The target was a putative restriction endonuclease from Streptomyces, possibly a single domain of it.

Target sequence: MLLVVEIVSKSNPKNDLVTKLDDYPRMGVPLYVVVDPRNGSIAVHSEPKDGPDGLRYRCSVPYGFGDVVPAGRWTFDTSALVRYR

Starting binder, a nanobody numbered sequentially along its chain: QVQLVETGGGLVQPGGSLRLSCAASGFTLDDKDIGWARQVPGKGLEWVSYILVFGIKIYQDSVKGRFTISRDNAKSTVYLQMNSLKPEDTAVYYCATLDDKDGHGEPQPSWGQGTQVTVSS

This is the structural model for those sequences.
């Protein structure tokens, strides 16, 4: 699994993102992109690497809705995203 | 019963354009993440572009700026517009629906039959 993209929901229980920030680097997922329509933010998590606090993403880069978002060998067009009201 | 049909392939010269179509039969595409993958002889299968249900379009760097993915929900069809084609783009192109599993499940694509794209001078 080379890339995971998740959308944060206001009330959708499938979007338990805190647990996934811990789990995905341990599963070897090299890229994890979180899209949050609550505030119009995007985060690209990369470089899963072992360290004193365990295997964690060591790079996190913030973006906003409408940005062209690079993530590894992928480019995301986010121009269609809108925030929750 | 559920079928995907790819069309629009063919032979073109370098620099040319093609538009691939991925049409659903027996279901709708408007609630599904859709990907395009290509099978290059001798190199295995590679994903090149995705369109997600919530509207994000994703491109592999080798095709960004040349390929455009789009969705027409009224026709239950996803398109891949391929411009500035190169000989390296020669492949059988497949579309697939993707399961949007939580982080522990494998995607389980439903594939079409493929359409051949050949870029040669």
């Amino acid at each position: 699994m080379l890339l995971v993209v998740e959308i944060v929901s206001k009330s959708n229980p499938k979007n338990d993102l805190v647990t996934k920030l811990d789990d995905y680097p341990r599963m070897g997922v090299p890229l994890y992109v979180v899209v949050d329509p609550r505030n119009g933010s995007i985060a690209v998590h990369s470089e899963p690497k072992d360290g004193p606090d365990g295997l964690r993403y060591r790079c996190s880069v913030p973006y906003g809705f409408g940005d062209v978002v690079p993530a590894g060998r992928w480019t995301f067009d986010t121009s269609a995203l809108v925030r929750y009201r | 019963q559920v079928q995907l049909v790819e069309t629009g392939g063919g032979l073109v010269q370098p620099g040319g354009s093609l538009r691939l179509s991925c049409a659903a039969s027996g279901f709708t595409l408007d609630d599904k993440d859709i990907g395009w993958a290509r099978q290059v002889p001798g190199k295995g299968l590679e994903w090149v572009s995705y369109i997600l249900v919530f509207g994000i379009k994703i491109y592999q760097d080798s095709v960004k700026g040349r390929f455009t993915i789009s969705r027409d929900n009224a026709k239950s069809t996803v398109y891949l517009q391929m411009n500035s084609l190169k000989p390296e783009d020669t492949a059988v192109y497949y579309c697939a629906t993707l399961d949007d599993k939580d982080g522990h499940g494998e995607p389980q694509p439903s594939w079409g039959q493929g359409t051949q794209v050949t870029v040669s001078s």

All structures and binding outcomes described here were computed, and none was measured.

## Design 1: L52F

The L52F variant was predicted to bind the target less strongly than the baseline, at this point the starting nanobody. Leu52, in the binder's CDR2, had rested against Val5 on a target strand. Phenylalanine met the same residue without finding a new partner, while the binder's Tyr50 lost its contact with target Trp74. In these surroundings, the larger ring may have disturbed nearby packing for no return.

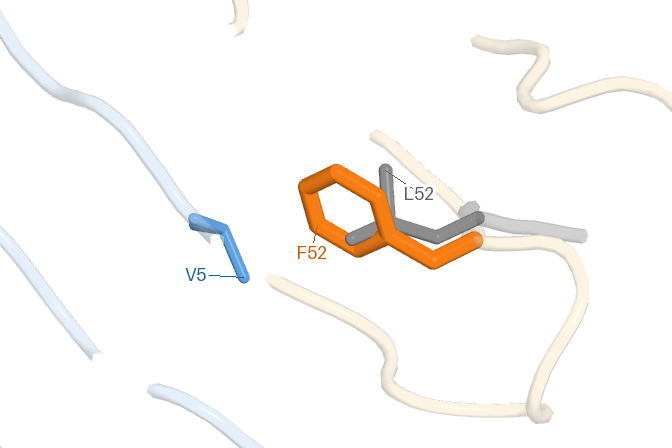
L52F beside target Val5, with the old side chain in gray, the new one in orange and target residues in blue. Each close-up shows one of several predicted models, with close polar atoms joined by dashes; the discussion ignores those that don't recur across predictions.

## Design 2: I56A/I58V

Against the target, the I56A/I58V form performed far worse than the baseline in the prediction. Both CDR2 isoleucines had covered nonpolar target side chains: Ile56 lay against Val35, Phe76 and Leu81, and Ile58 against Trp74 and Phe76. The variant could not be placed reliably on the target. Shortening both side chains probably removed too much hydrophobic contact around Phe76, although this design could not apportion the loss between them.

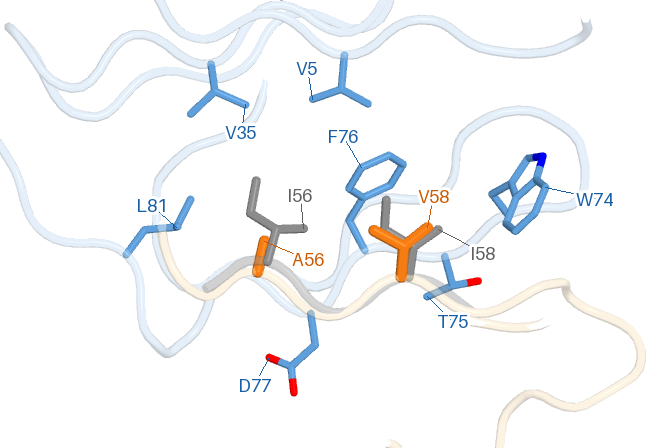
I56A/I58V with target Val35, Trp74, Phe76 and Leu81.

## Design 3: Y50R/I58V/H104K

With Y50R/I58V/H104K, the binder's modelled hold on the target became looser. Tyr50 in CDR2 had leaned on target Trp74, whereas arginine only grazed target Leu3. Val58 kept the isoleucine's partners, Trp74 and Phe76. In CDR3, His104 had brushed target Met27, and lysine made no lasting contact. Reduced cover of Trp74 was a possible cause, but no single replacement could be held responsible.

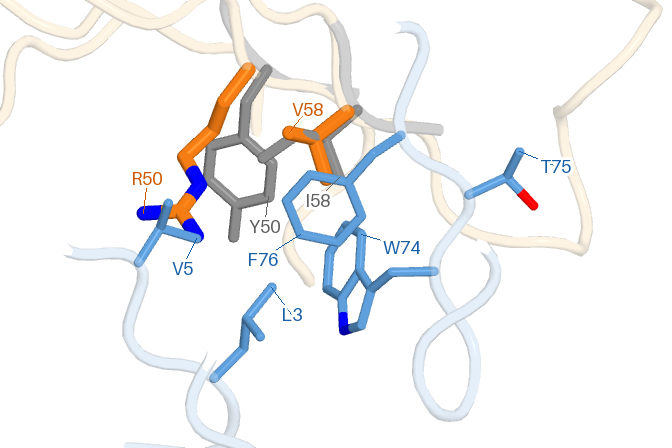
Y50R and I58V near target Leu3, Trp74 and Phe76.

## Design 4: L52F/F54I/K57I

The L52F/F54I/K57I replacements decreased the binder's predicted affinity. Phe52 now reached target Ile7 as well as Val5, and Ile54 added target Leu81 to the Ile7 contact that Phe54 had made. Ile57 preserved the lysine's hydrogen bond to target Asp77, which joined backbone to backbone and needed no particular side chain.

Beyond these CDR2 positions, Tyr50 again parted from target Trp74, and framework Lys64 lost its hydrogen bond to target Thr75. Those losses may have outweighed the new packing.

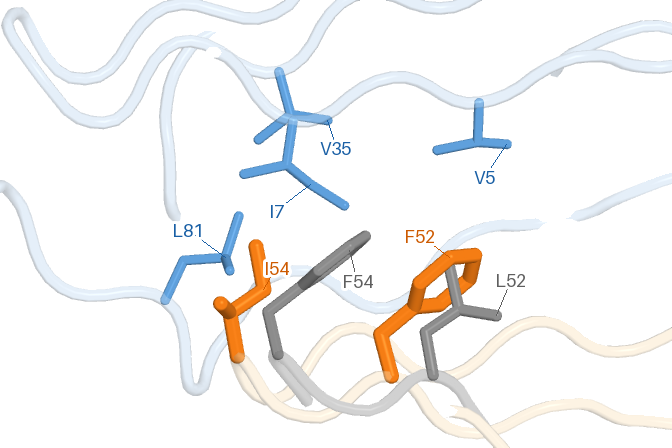
L52F and F54I with target Val5, Ile7 and Leu81.

## Design 5: F54L/I56R

The F54L/I56R variant was expected to bind far less strongly than the baseline. Phe54 had contacted target Ile7, and Ile56 the cluster of Val35, Phe76 and Leu81, but the variant yielded no dependable bound structure. Leucine at least kept position 54 nonpolar. Arginine brought a charge, costly to strip of water, to a hydrophobic site, which made it the likelier cause on chemical grounds.

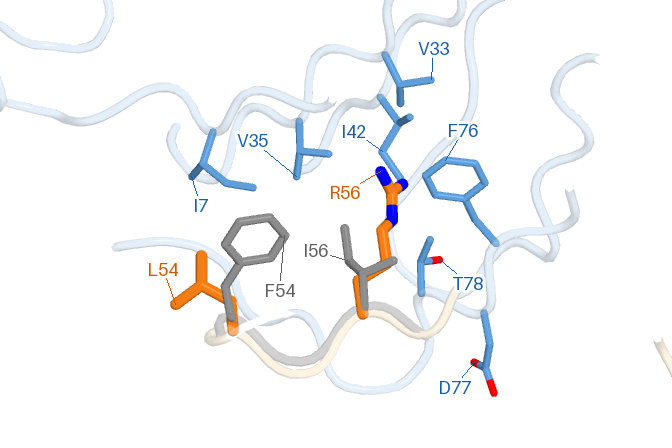
F54L/I56R laid onto the earlier design's pose, near target Ile7, Val35 and Phe76.

## Design 6: F54I/H104V

The F54I/H104V form performed better than the baseline in the model. Where Phe54 had engaged target Ile7, isoleucine engaged both Ile7 and the loop residue Leu81, although the binder's Leu52 eased away from target Val5. Val104 gave up the histidine's faint touch on target Met27 and found no stable partner.

A compact, branched side chain appeared to suit the space between Ile7 and Leu81, though a contribution from H104V could not be excluded. Both replacements entered the baseline.

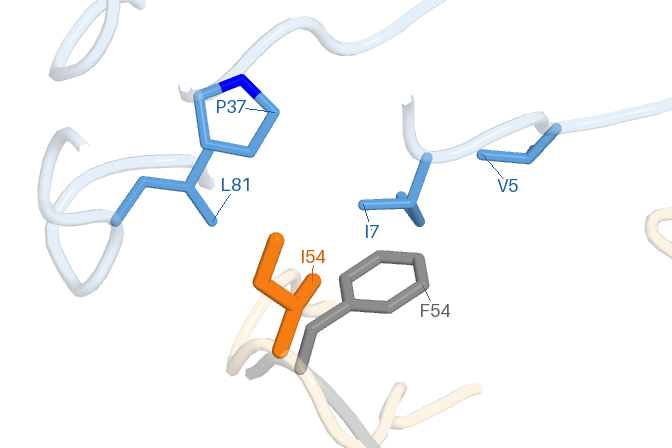
F54I with target Val5, Ile7 and Leu81.

## Design 7: I58W/Y59V

After I58W/Y59V, the predicted hold on the target was far looser. Ile58 had fitted against target Trp74 and Phe76, and the backbone of its CDR2 neighbor Tyr59 had been hydrogen-bonded to that of target Thr75. No trustworthy placement emerged for the variant. Valine could in principle make the same backbone bond, so crowding by tryptophan against the target's aromatic rings was the more plausible explanation.

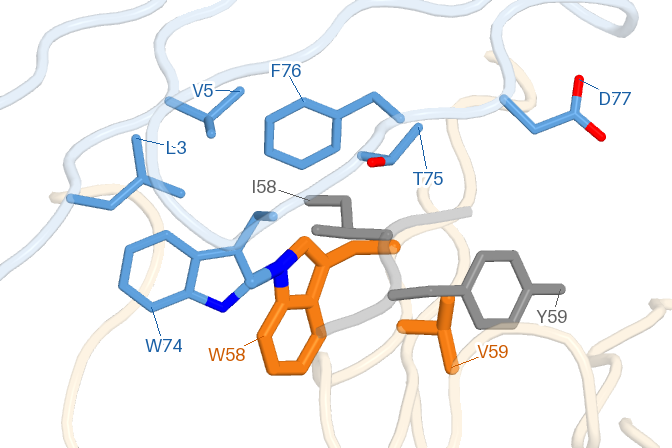
I58W/Y59V beside target Trp74, Thr75 and Phe76.

## Design 8: D33G/D102R

The D33G/D102R replacements left the computed affinity about the same. Position 33, in CDR1, had no persistent target contact as either residue. Asp102 in CDR3 had lain against target Val5 and Glu6, whereas arginine merely skimmed Val5, and the binder's Val104 picked up target Leu3.

Reversing a negative charge beside a glutamate might have seemed favorable, but the arginine formed no salt bridge with Glu6. The baseline was retained.

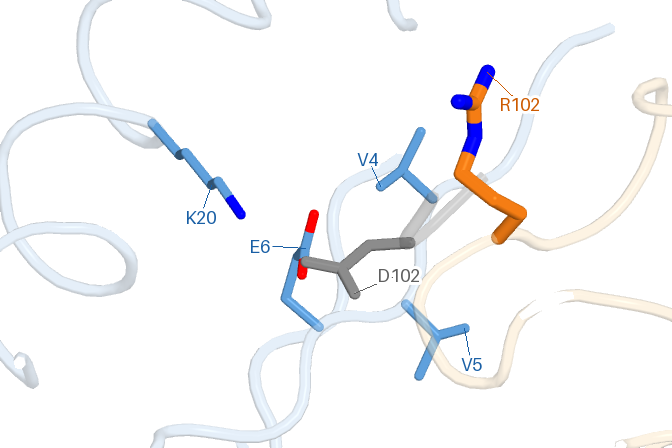
D102R near target Val5, Glu6 and Lys20.

## Design 9: I56L

The I56L variant was predicted to bind more strongly than the baseline. Leucine kept the isoleucine's contacts with target Phe76 and Leu81 and exchanged Val35 for Thr78, in the loop following the Phe76 strand. The two side chains are equal in size and similarly hydrophobic, but leucine branches one carbon farther from the backbone, so the gain was probably a matter of shape. This replacement, tested alone, was carried forward.

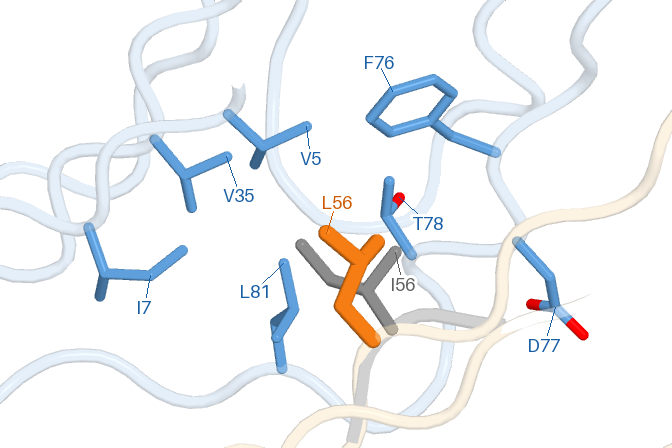
I56L among target Val35, Phe76, Thr78 and Leu81.

## Design 10: I54W/I58M

The I54W/I58M form fared far worse than the baseline in the prediction. Trp54 still met target Ile7 but, like the original phenylalanine, did not engage Leu81. Met58 kept target Trp74 and Phe76 and extended to Val5, so its contacts showed no obvious defect. The lost Leu81 contact and the greater flexibility of methionine may both have mattered, but the size of the drop was not fully explained.

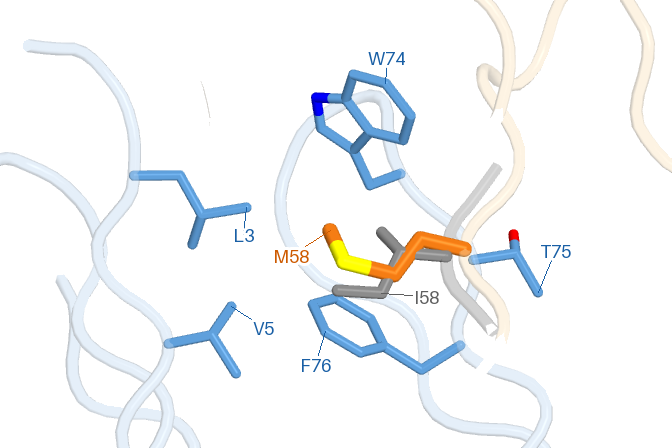
I58M with target Val5, Trp74 and Phe76.

## Design 11: G55M/I58L/Y59V

With G55M/I58L/Y59V, the computed hold on the target loosened. Gly55 in CDR2 had lightly touched target Asp77, Ala80 and Leu81, and methionine settled against Ala80. Leu58 retained Trp74 and Phe76, and Val59 retained the backbone hydrogen bond to Thr75.

These contacts did not account for the decline, although glycine may have allowed a backbone turn that methionine strained. The survival of the complex with Val59 supported the suspicion that tryptophan had been the main difficulty in design 7.

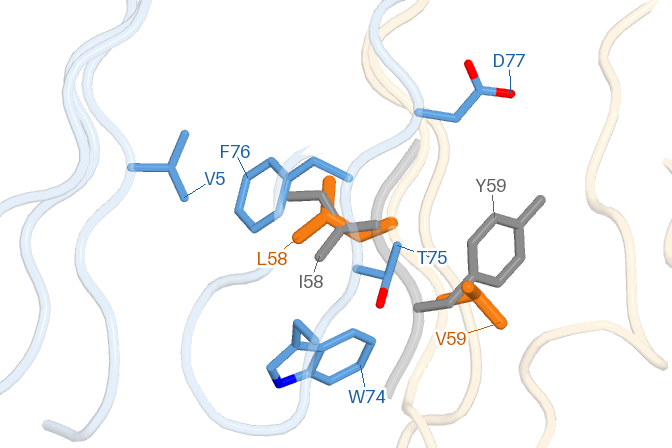
I58L and Y59V along target Trp74, Thr75 and Phe76.

## Design 12: L52F/G103F/G105P

The L52F/G103F/G105P replacements increased the binder's predicted affinity. Leu52 had by now been only in marginal contact with target Val5 and Ile7, and phenylalanine rested against both. In CDR3, Gly103 had made no consistent contact, whereas Phe103 reached target Val4 on the strand and Tyr24 on a helix, extending the hydrophobic interface. Position 105 stayed clear of the target, though proline may have stiffened the loop.

The credit could not be divided, and all three replacements joined the baseline. L52F had been unfavorable alone in design 1, so it either suited its new surroundings or was offset by its companions.

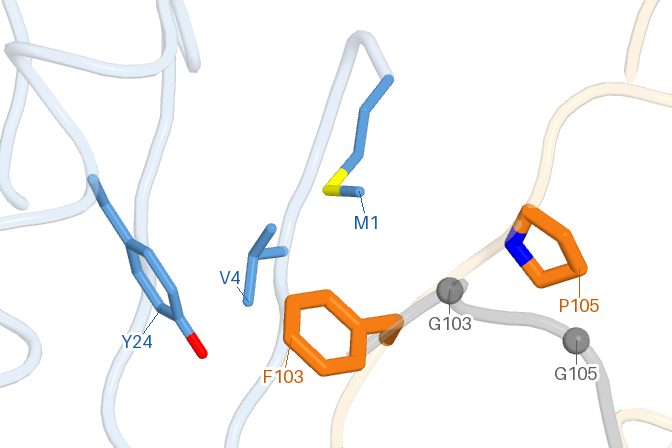
G103F and G105P near target Val4 and Tyr24.

## Design 13: L56R

The L56R variant was modelled as binding far less strongly than the baseline. Leu56 had nestled against target Phe76, Thr78 and Leu81, and with arginine no credible complex was obtained. This design isolated the residue suspected in design 5. A long, charged side chain appeared incompatible with the largely nonpolar site, even with the acidic target Asp77 nearby.

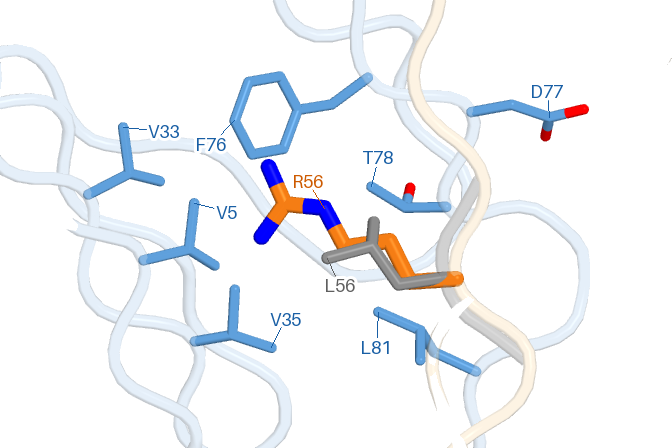
L56R laid onto the earlier design's pose, among target Phe76, Asp77, Thr78 and Leu81.

## Design 14: Y50R/I58V/F103V

The Y50R/I58V/F103V form performed roughly on a par with the baseline in the model. Arg50 lost the tyrosine's contact with target Trp74, while Val58 kept Trp74 and Phe76. Val103 left target Val4 and Tyr24 for Leu3 and Val5, and its backbone formed a hydrogen bond with that of Leu3. Elsewhere, the binder's Lys101 gained a salt bridge to target Glu6, and Phe52 lost target Ile7.

Y50R and I58V had accompanied a predicted decline in design 3, so the new CDR3 contacts may have compensated for them here. The baseline stayed unchanged.

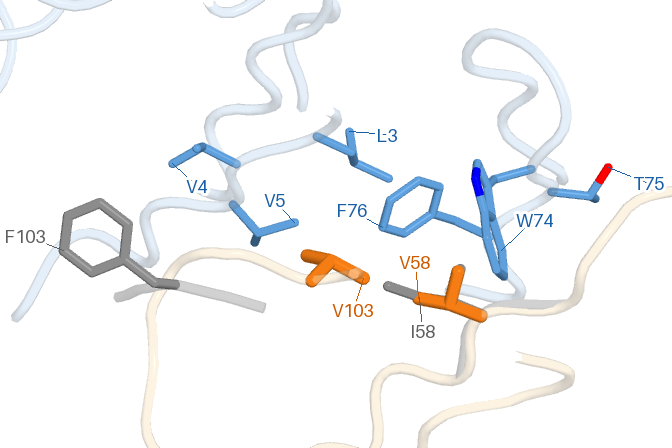
I58V and F103V near target Leu3, Val5, Trp74 and Phe76, with the old binder laid onto the new pose.

## Design 15: I54V/L56G

After I54V/L56G, the expected hold on the target was far looser. Val54 preserved the contacts with target Ile7 and Leu81, but Gly56 only brushed Phe76, Asp77 and Leu81, where leucine had made substantial contact. The binder's Phe52 gained target Phe76, and its Asp100 came against target Glu6, bringing like charges together. The emptied site at position 56 was probably the main cost, with repulsion perhaps adding to it.

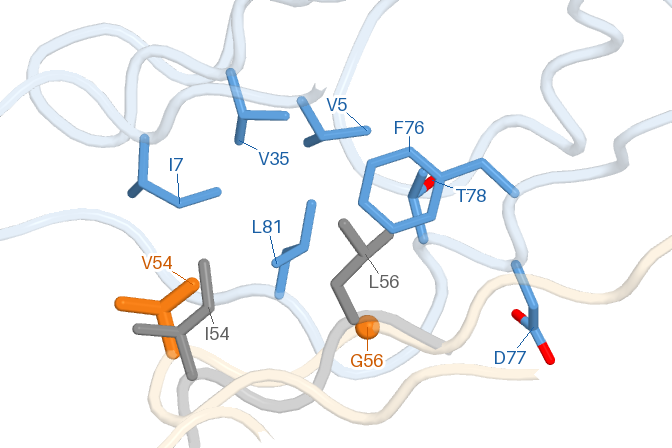
I54V/L56G with target Ile7, Phe76, Asp77 and Leu81.

## Design 16: L56W/E106D

The L56W/E106D replacements greatly decreased the predicted affinity. Position 106 in CDR3 had no regular target contact before or after. Trp56 kept target Phe76 and Leu81, traded Thr78 for Val35 and formed a hydrogen bond to the backbone of Asp77, but the binder shifted on the target.

Although Lys64 gained a hydrogen bond to the backbone of target Thr75, Ile54 lost Leu81, and the backbone bonds from Lys57 to Asp77 and from Tyr59 to Thr75 both broke. The bulky indole seemed to have pried CDR2 away from the target strand.

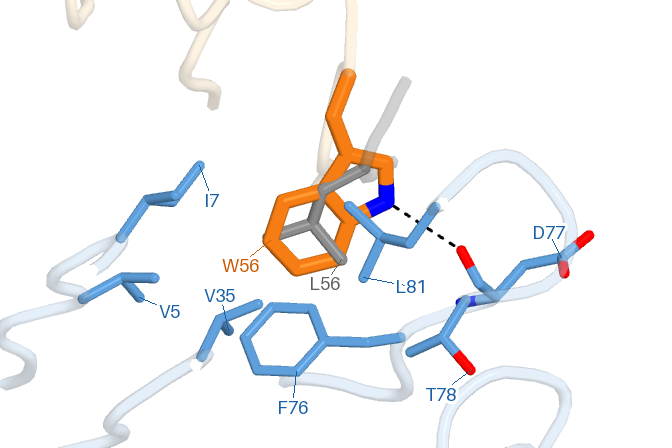
L56W among target Val35, Phe76, Asp77 and Leu81.

## The resulting binder

Design 12 was the best overall. It carried L52F/F54I/I56L/G103F/H104V/G105P, had a confidently modelled interface and was predicted to bind far more strongly than the starting nanobody.

Its sequence: QVQLVETGGGLVQPGGSLRLSCAASGFTLDDKDIGWARQVPGKGLEWVSYIFVIGLKIYQDSVKGRFTISRDNAKSTVYLQMNSLKPEDTAVYYCATLDDKDFVPEPQPSWGQGTQVTVSS

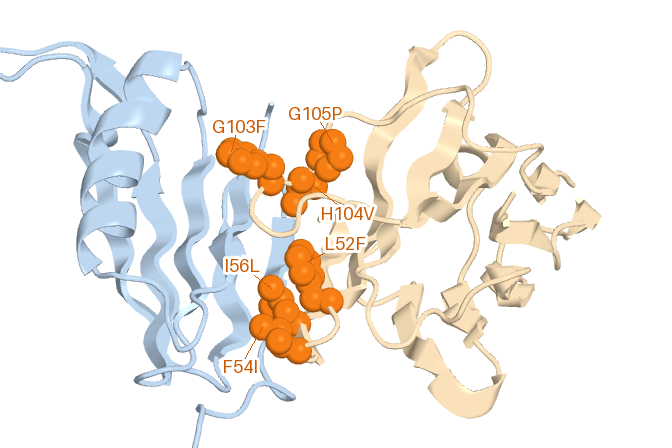
The whole final complex, with the target in pale blue, the binder in pale orange and the side chains that differ from the start as orange spheres.

The predictions favored a binder whose CDR2 ran along the target's Trp74 to Asp77 strand. Backbone hydrogen bonds joined binder Lys57, Tyr59 and Asp61 to target Asp77, Thr75 and Arg73, respectively. Framework Asp61 and Lys64 also bonded to Thr75, while the binder's Trp47, Tyr50 and Gln60 gathered around Trp74.

Beside this pairing, the models favored hydrophobic side chains of closely matched size. Binder position 56 gave the clearest evidence: leucine against target Phe76, Thr78 and Leu81 surpassed isoleucine, and every design with glycine, alanine, arginine or tryptophan there fared far worse. Position 54 did best with isoleucine spanning target Ile7 and Leu81. At position 58, no design improved on isoleucine against Trp74 and Phe76, though valine was tolerated in one combination. Phenylalanine at 52, over target Val5 and Ile7, appeared in an improvement only together with CDR3 replacements.

CDR3 seemed more adaptable. Phe103 covered target Val4 and Tyr24, with valine offering an alternative arrangement at Leu3 and Val5, and Asp102 formed a salt bridge with target Lys20 despite lying close to Glu6. Overall, the predictions favored extending nonpolar contact at this edge while avoiding charge or empty space at position 56, tryptophan at 54, 56 or 58, and any bulk that displaced the backbone pairing.